The target is a DUF1330 domain-containing protein.

Target sequence: MASGYWVMTFRSVSDQTGVDRYAAVAGPVIRAHGGRVLAAGLPSFSYEAGTMQRVAIVEFSNLEAADAAYRSPEYQAAVQYLVGAAERDVRIVEGT

Starting minibinder sequence: SSEEEVLELIEDDIELIEEDIEDLVKKGEPDSEEAKNLRALLRFYEKNLESIIEYYKDYPDIETFREAIKEHKKEREAAAAQ

In silico complex, binder last:
């Protein structure tokens, strides 16, 4: 099976406390679902509609595992800390 | 030790999550999606405690974790003052 990928970008952050709380919970949850962080941090370069907000790319064993991790209630608990604190663009794609 | 520190932070986090659930119960929302997700997170901590400890020891972002707990406590204090 081809890998599944999360491609996560922050669009804006209005409350860093919510983002920090999300990150503390999300890291262990992603790992427990077999997620491997391939890249994370501030962009070195950004073009077109891109921002200079944080980016993360996470690899999972397959597309279904990636989607299941995102929809898991424990991950969604982490996402609750982002409500009103940040806006993200989260895309899940199958690798080649 | 770093393991003891991580365990103390996880225990503090569990207490804060439990308080967040109790707030939802007091608001008449014990079975809301928010409450169900928080309970799932508590079960996640219970079932995966060793893995979570290893996560923070291997890739210690302990300062982010510590800061998140501190800020959560501040939010609870602010809410109680209203």
């Amino acid at each position: 099976m081809a890998s599944g990928y999360w491609v996560m970008t922050f669009r804006s952050v209005s409350d860093q406390t919510g983002v920090d709380r999300y990150a503390a919970v999300a890291g262990p949850v992603i790992r427990a679902h077999g997620g491997r962080v391939l890249a994370a941090g501030l962009p070195s370069f950004s073009y077109e509609a891109g921002t200079m907000q944080r980016v993360a790319i996470v690899e999972f064993s397959n597309l279904e595992a990636a989607d299941a991790a995102y929809r898991s209630p424990e991950y969604q608990a982490a996402v609750q800390y982002l409500v009103g604190a940040a806006e993200r663009d989260v895309r899940i794609v199958e690798g080649t | 030790s770093s393991e003891e520190e991580v365990l103390e932070l996880i225990e503090d986090d569990i207490e804060l999550i439990e308080e967040d659930i109790e707030d939802l119960v007091k608001k008449g929302e014990p079975d809301s999606e928010e409450a169900k997700n928080l309970r799932a997170l508590l079960r996640f901590y219970e079932k995966n405690l060793e893995s979570i400890i290893e996560y923070y020891k291997d890739y210690p972002d302990i300062e982010t974790f510590r800061e998140a707990i501190k800020e959560h406590k501040k939010e609870r204090e602010a809410a109680a003052a209203q």

All structures and effects are computed rather than measured, with each outcome drawn from a comparison of predicted interfaces.

## Design 1

The starting binder receives N37A, Y56F, A68I and H72A. Its N37, Y56 and H72 hydrogen-bond to the target's Q80, A24 backbone and R21, respectively, while A68 rests against target D20 and R21. The variant's predicted grip is far looser than before. Those hydrogen bonds all disappear, a likely cause, though no single mutation can be blamed.

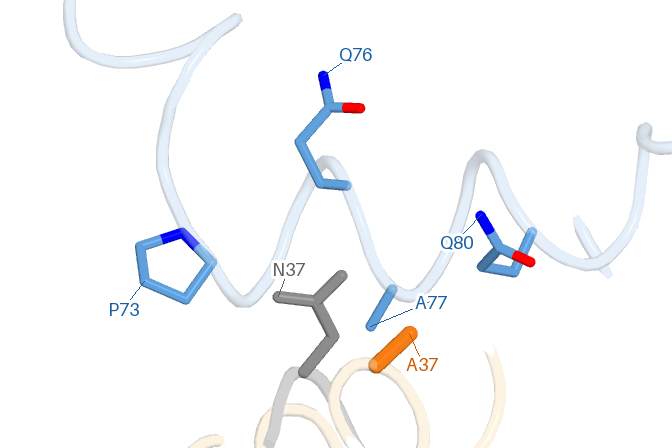
N37A beside target P73, Q76, A77 and Q80, with the old side chain gray, the new one orange and target residues blue. Dashes in these pictures mark polar contacts in a single prediction; the text counts only contacts that most of the models share.

## Design 2

L38F, A40L and L41K alter helix 2, where L38 grazes the target, A40 meets target P73, and L41 lies against target V25 and A77. The modelled interaction suffers greatly relative to the start. No reliable binding arrangement emerges, perhaps because lysine brings a charge onto a nonpolar patch.

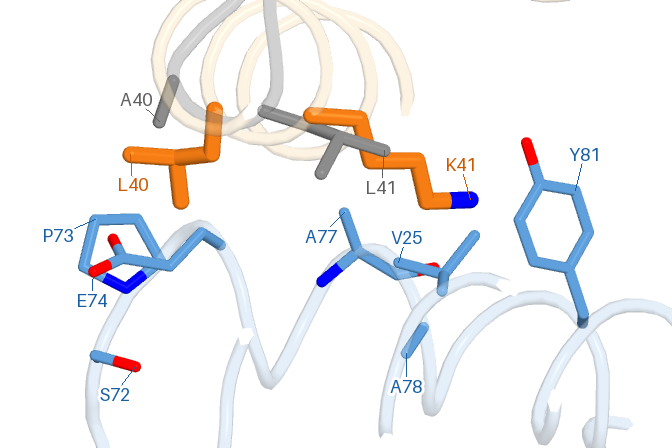
L41K and A40L, laid onto the earlier pose near target V25, P73 and A77.

## Design 3

I17W, N37Q and Y45R come next. Binder I17 skims target R21 and Y81, Y45 skims V25, and N37 contacts P73, Q76, A77 and Q80. One would expect this variant to bind more tightly than the start, and it becomes the running best. The larger W17 reaches target V25 and hydrogen-bonds to Y81, while binder Y59 bonds to the target's A24 backbone. These gains plausibly outweigh the lost bond to Q80.

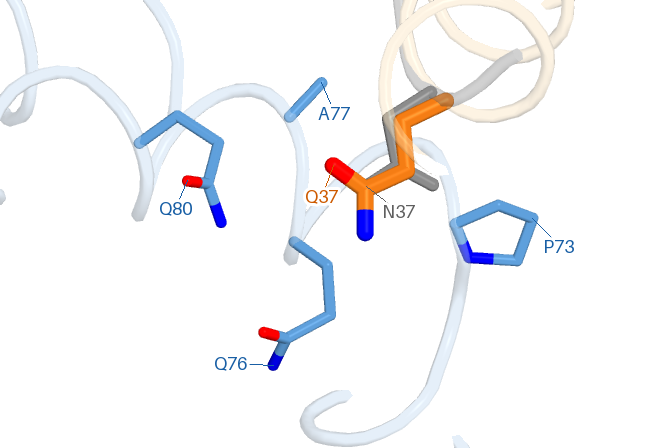
N37Q beside target P73, Q76, A77 and Q80.

## Design 4

W17I, Q37A, A68I and E75R replace the residues touching target V25 and Y81 (W17), P73, Q76 and A77 (Q37), and R21 (A68), along with the unengaged E75. The computed grip is much looser than the running best's. The binder shifts, I17 and A37 make no lasting contact, and binder D13 loses its salt bridge to target R21. Packing by I68 on target R21 and Y81 apparently cannot compensate.

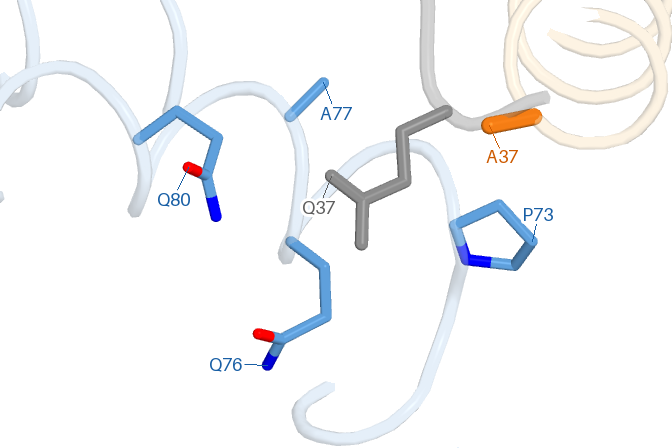
Q37A beside target P73, Q76, A77 and Q80.

## Design 5

D13S changes the salt-bridge partner of target R21, while A40I, I52E and F65Y change residues resting on target P73, P28 and A24, respectively. The predicted interaction suffers. Although I40 extends to target E74 and A77, S13 disengages and E52 sets a charge beside the nonpolar P28, either of which could account for the decline.

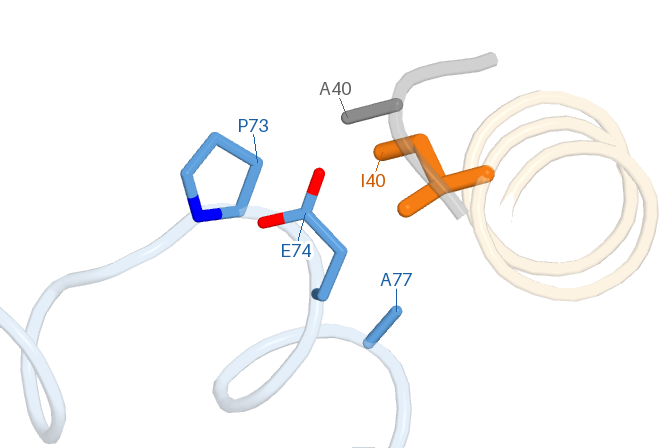
A40I beside target P73, E74 and A77.

## Design 6

D13I and Q37N replace the aspartate paired with target R21 and the glutamine lying on target P73, Q76 and A77. One would expect much weaker binding than with the running best. N37 recovers its hydrogen bond to target Q80, but I13 finds no partner and binder Y59 leaves target A24. Losing the salt bridge without a replacement probably contributes.

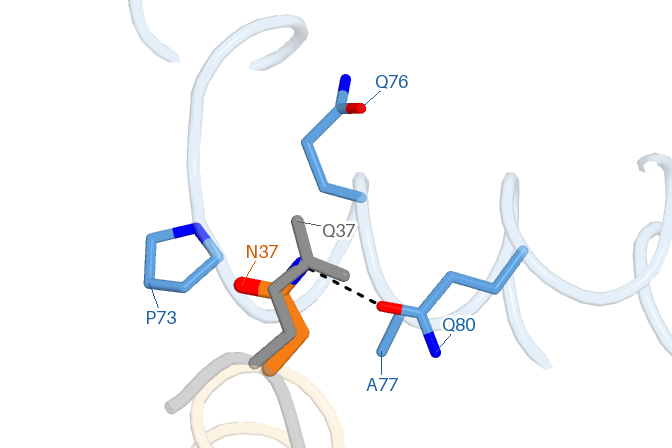
Q37N beside target P73, Q76, A77 and Q80.

## Design 7

This design combines A40K, L41H, F44S and A68D. Binder F44 spans target P28, V29, A32 and E74, while A40 meets P73, L41 meets V25 and A77, and A68 meets R21. The predicted grip loosens sharply, and no dependable pose is found. Polar side chains presumably suit this largely nonpolar surface poorly.

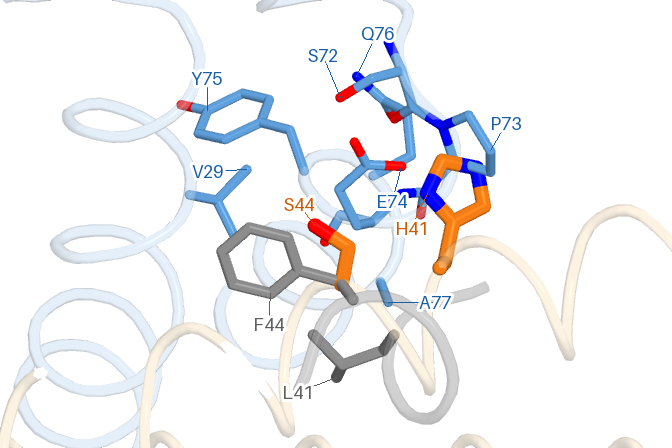
F44S and L41H, laid onto the earlier pose near target V29, E74 and A77.

## Design 8

A40V and T64Y alter residues touching target P73 and D20, while Y59I and H72L alter hydrogen-bond partners of the target's A24 backbone and R21. The modelled interaction suffers badly. In a shifted pose, V40, Y64 and L72 all find packing, but I59 disengages. The cost may lie in lost polar contacts, including those from binder D13, W17, Y59 and H72.

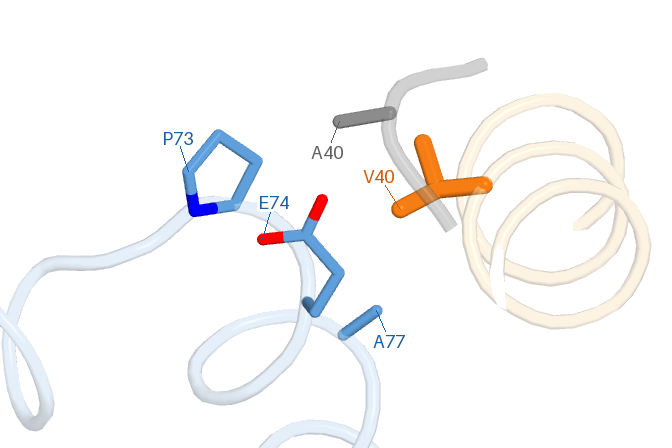
A40V beside target P73, E74 and A77.

## Design 9

Q37N and A40I are applied to design 3, still the running best, whose Q37 touches target P73, Q76 and A77 and whose A40 touches P73. One would expect tighter binding, and both mutations are carried forward. The binder shifts, with I40 covering target P73, E74 and A77, and N37 keeping only A77. Binder L41 reaches target Y81, R45 hydrogen-bonds to the A24 backbone, and D58 pairs with R31. These contacts seem to offset those lost by binder D13 and Y59.

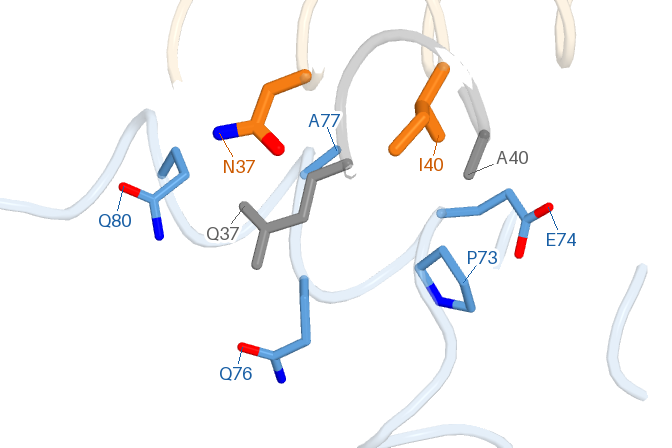
Q37N and A40I beside target P73, E74, Q76, A77 and Q80.

## Design 10

I40A, I52L and E67K follow. Binder I40 covers target P73, E74 and A77, I52 sits on P28, and E67 grazes target D20. The computed grip is far looser than that of design 9. L52 and K67 behave much like their predecessors, but A40 retains only P73. The recently gained contacts of binder L41, R45 and D58 vanish, suggesting that this particular arrangement relies on I40.

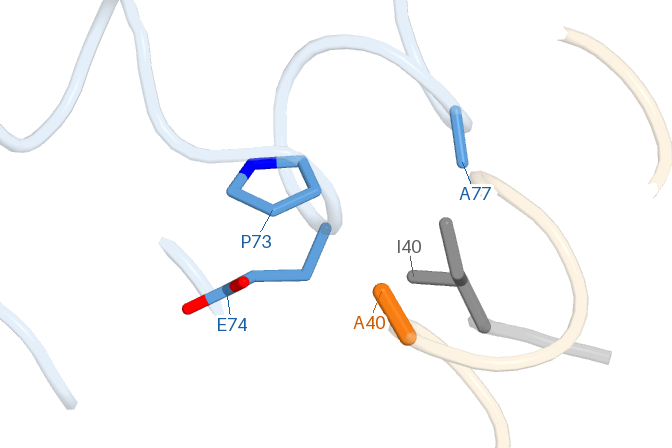
I40A beside target P73, E74 and A77.

## Design 11

N37T, L41N, Y56M and A68N change the contacts with target A77 (N37), V25, A77 and Y81 (L41), P28 (Y56) and R21 (A68). The predicted interaction suffers severely, and the binder cannot be placed with confidence. Losing leucine's fit against the nonpolar patch is a plausible cause, though it is not isolated.

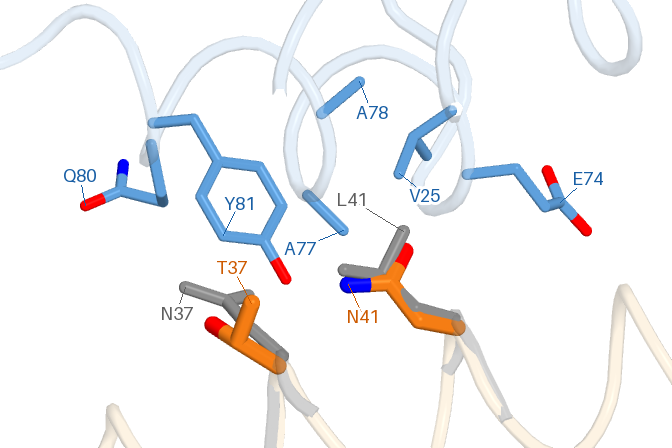
L41N and N37T near target V25, A77, Q80 and Y81.

## Design 12

Here the mutations are R45F, I52L, D58E and Y59F. The original residues engage the target's A24 backbone, P28, R31 and V37, respectively. One would expect this variant to bind more weakly than the running best. L52 and E58 preserve their contacts, whereas F45 settles on target V25 and F59 only brushes R31. Phenylalanine cannot supply arginine's hydrogen bond, which may explain part of the loss.

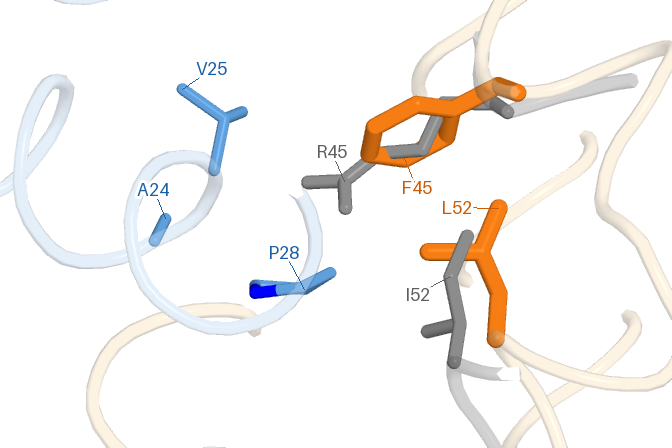
R45F and I52L beside target A24, V25 and P28.

## Design 13

I40W, D58W, Y59D and A68E alter the packing around target P73, the salt bridge to R31, and the contacts with V37 and R21, respectively. The modelled grip is much looser, with no trustworthy pose. Tryptophan may be too bulky at position 40, and it cannot form a salt bridge at 58.

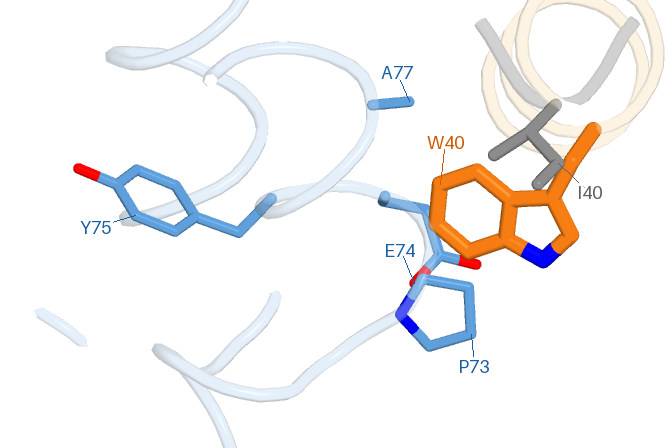
I40W, laid onto the earlier pose near target P73, E74, Y75 and A77.

## Design 14

N37D, L41F and E75K are combined. Binder N37 touches target A77, L41 touches V25, A77 and Y81, and E75 forms a salt bridge with R21. The computed interaction suffers heavily, leaving the binder's placement uncertain. Phenylalanine may crowd the leucine site despite being nonpolar, and K75 could repel target R21.

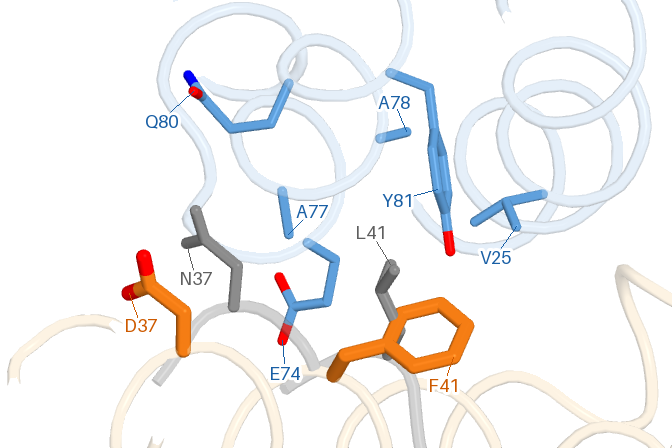
L41F and N37D, laid onto the earlier pose near target V25, A77, Q80 and Y81.

## Design 15

W17V and I40Y replace the tryptophan engaging target V25 and Y81 and the isoleucine covering target P73, E74 and A77. One would expect far weaker binding than with the running best, and no convincing complex is obtained. Valine cannot keep the hydrogen bond to Y81, and an aromatic ring at position 40 may again be too large.

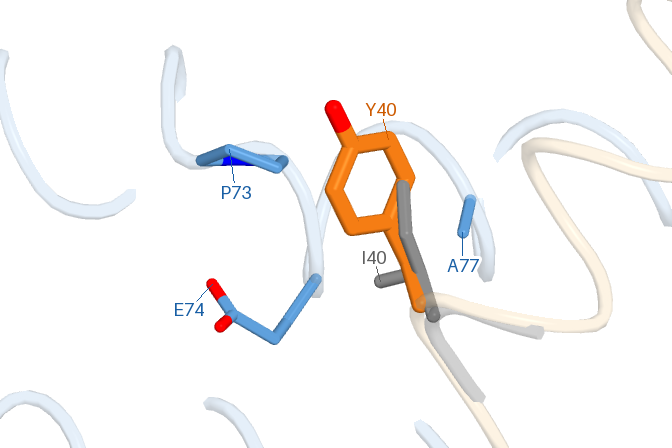
I40Y beside target P73, E74 and A77.

## Design 16

Design 9 receives W17I, E19D, D20E and I40A. Its W17 engages target V25 and Y81, I40 covers target P73, E74 and A77, and its own E19 and D20 lack stable contacts. The predicted grip is tighter, making this the running best. I17 and A40 give up packing, but the pose shifts and binder E20 forms a salt bridge with target R21 and a hydrogen bond with Y81. Binder D13 and L16 also engage R21. Glutamate's extra reach may be what compensates for the smaller side chains, although D20E is never tested alone.

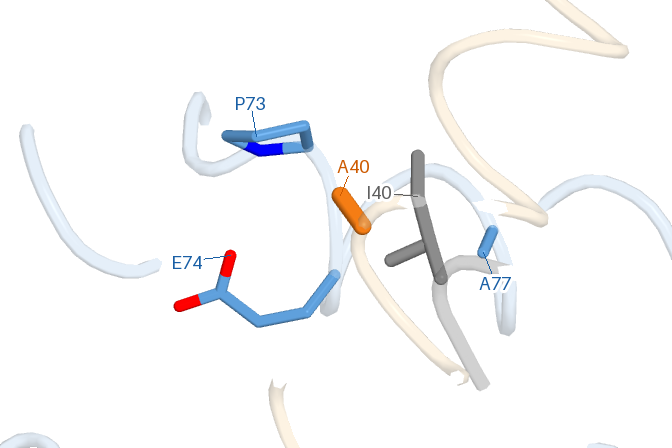
I40A beside target P73, E74 and A77.

## What the predictions favor

Design 16 is the best overall. It differs from the start only by E19D, D20E and Y45R, yet is predicted to bind far better, with a confidently modelled interface.

Final sequence: SSEEEVLELIEDDIELIEDEIEDLVKKGEPDSEEAKNLRALLRFREKNLESIIEYYKDYPDIETFREAIKEHKKEREAAAAQ

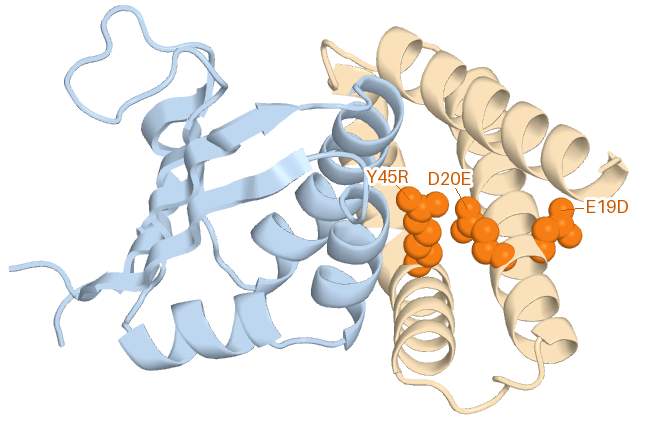
The final complex, with the target pale blue, the binder pale orange and side chains that differ from the start as orange spheres.

Because the mutations come in groups, preferences at single positions remain inferences. The predictions favor a nonpolar center, with binder L41 on target V25 and A77, and binder F44, I52, Y55 and Y56 around target P28. Every design replacing L41, whether with a charged, polar or aromatic residue, fares far worse. Binder position 40 suits alanine or isoleucine, depending on the pose, whereas designs with lysine or aromatic residues there fare badly.

Around this center, the predictions favor polar partners: binder D13, E20 and H72 for target R21, binder E20 for target Y81, binder N37 for target Q80, and binder Y56 and Y59 for the target's A24 backbone. They weigh against adding charge or excess bulk to the center, and against giving up the surrounding salt bridges and hydrogen bonds unless others take their place.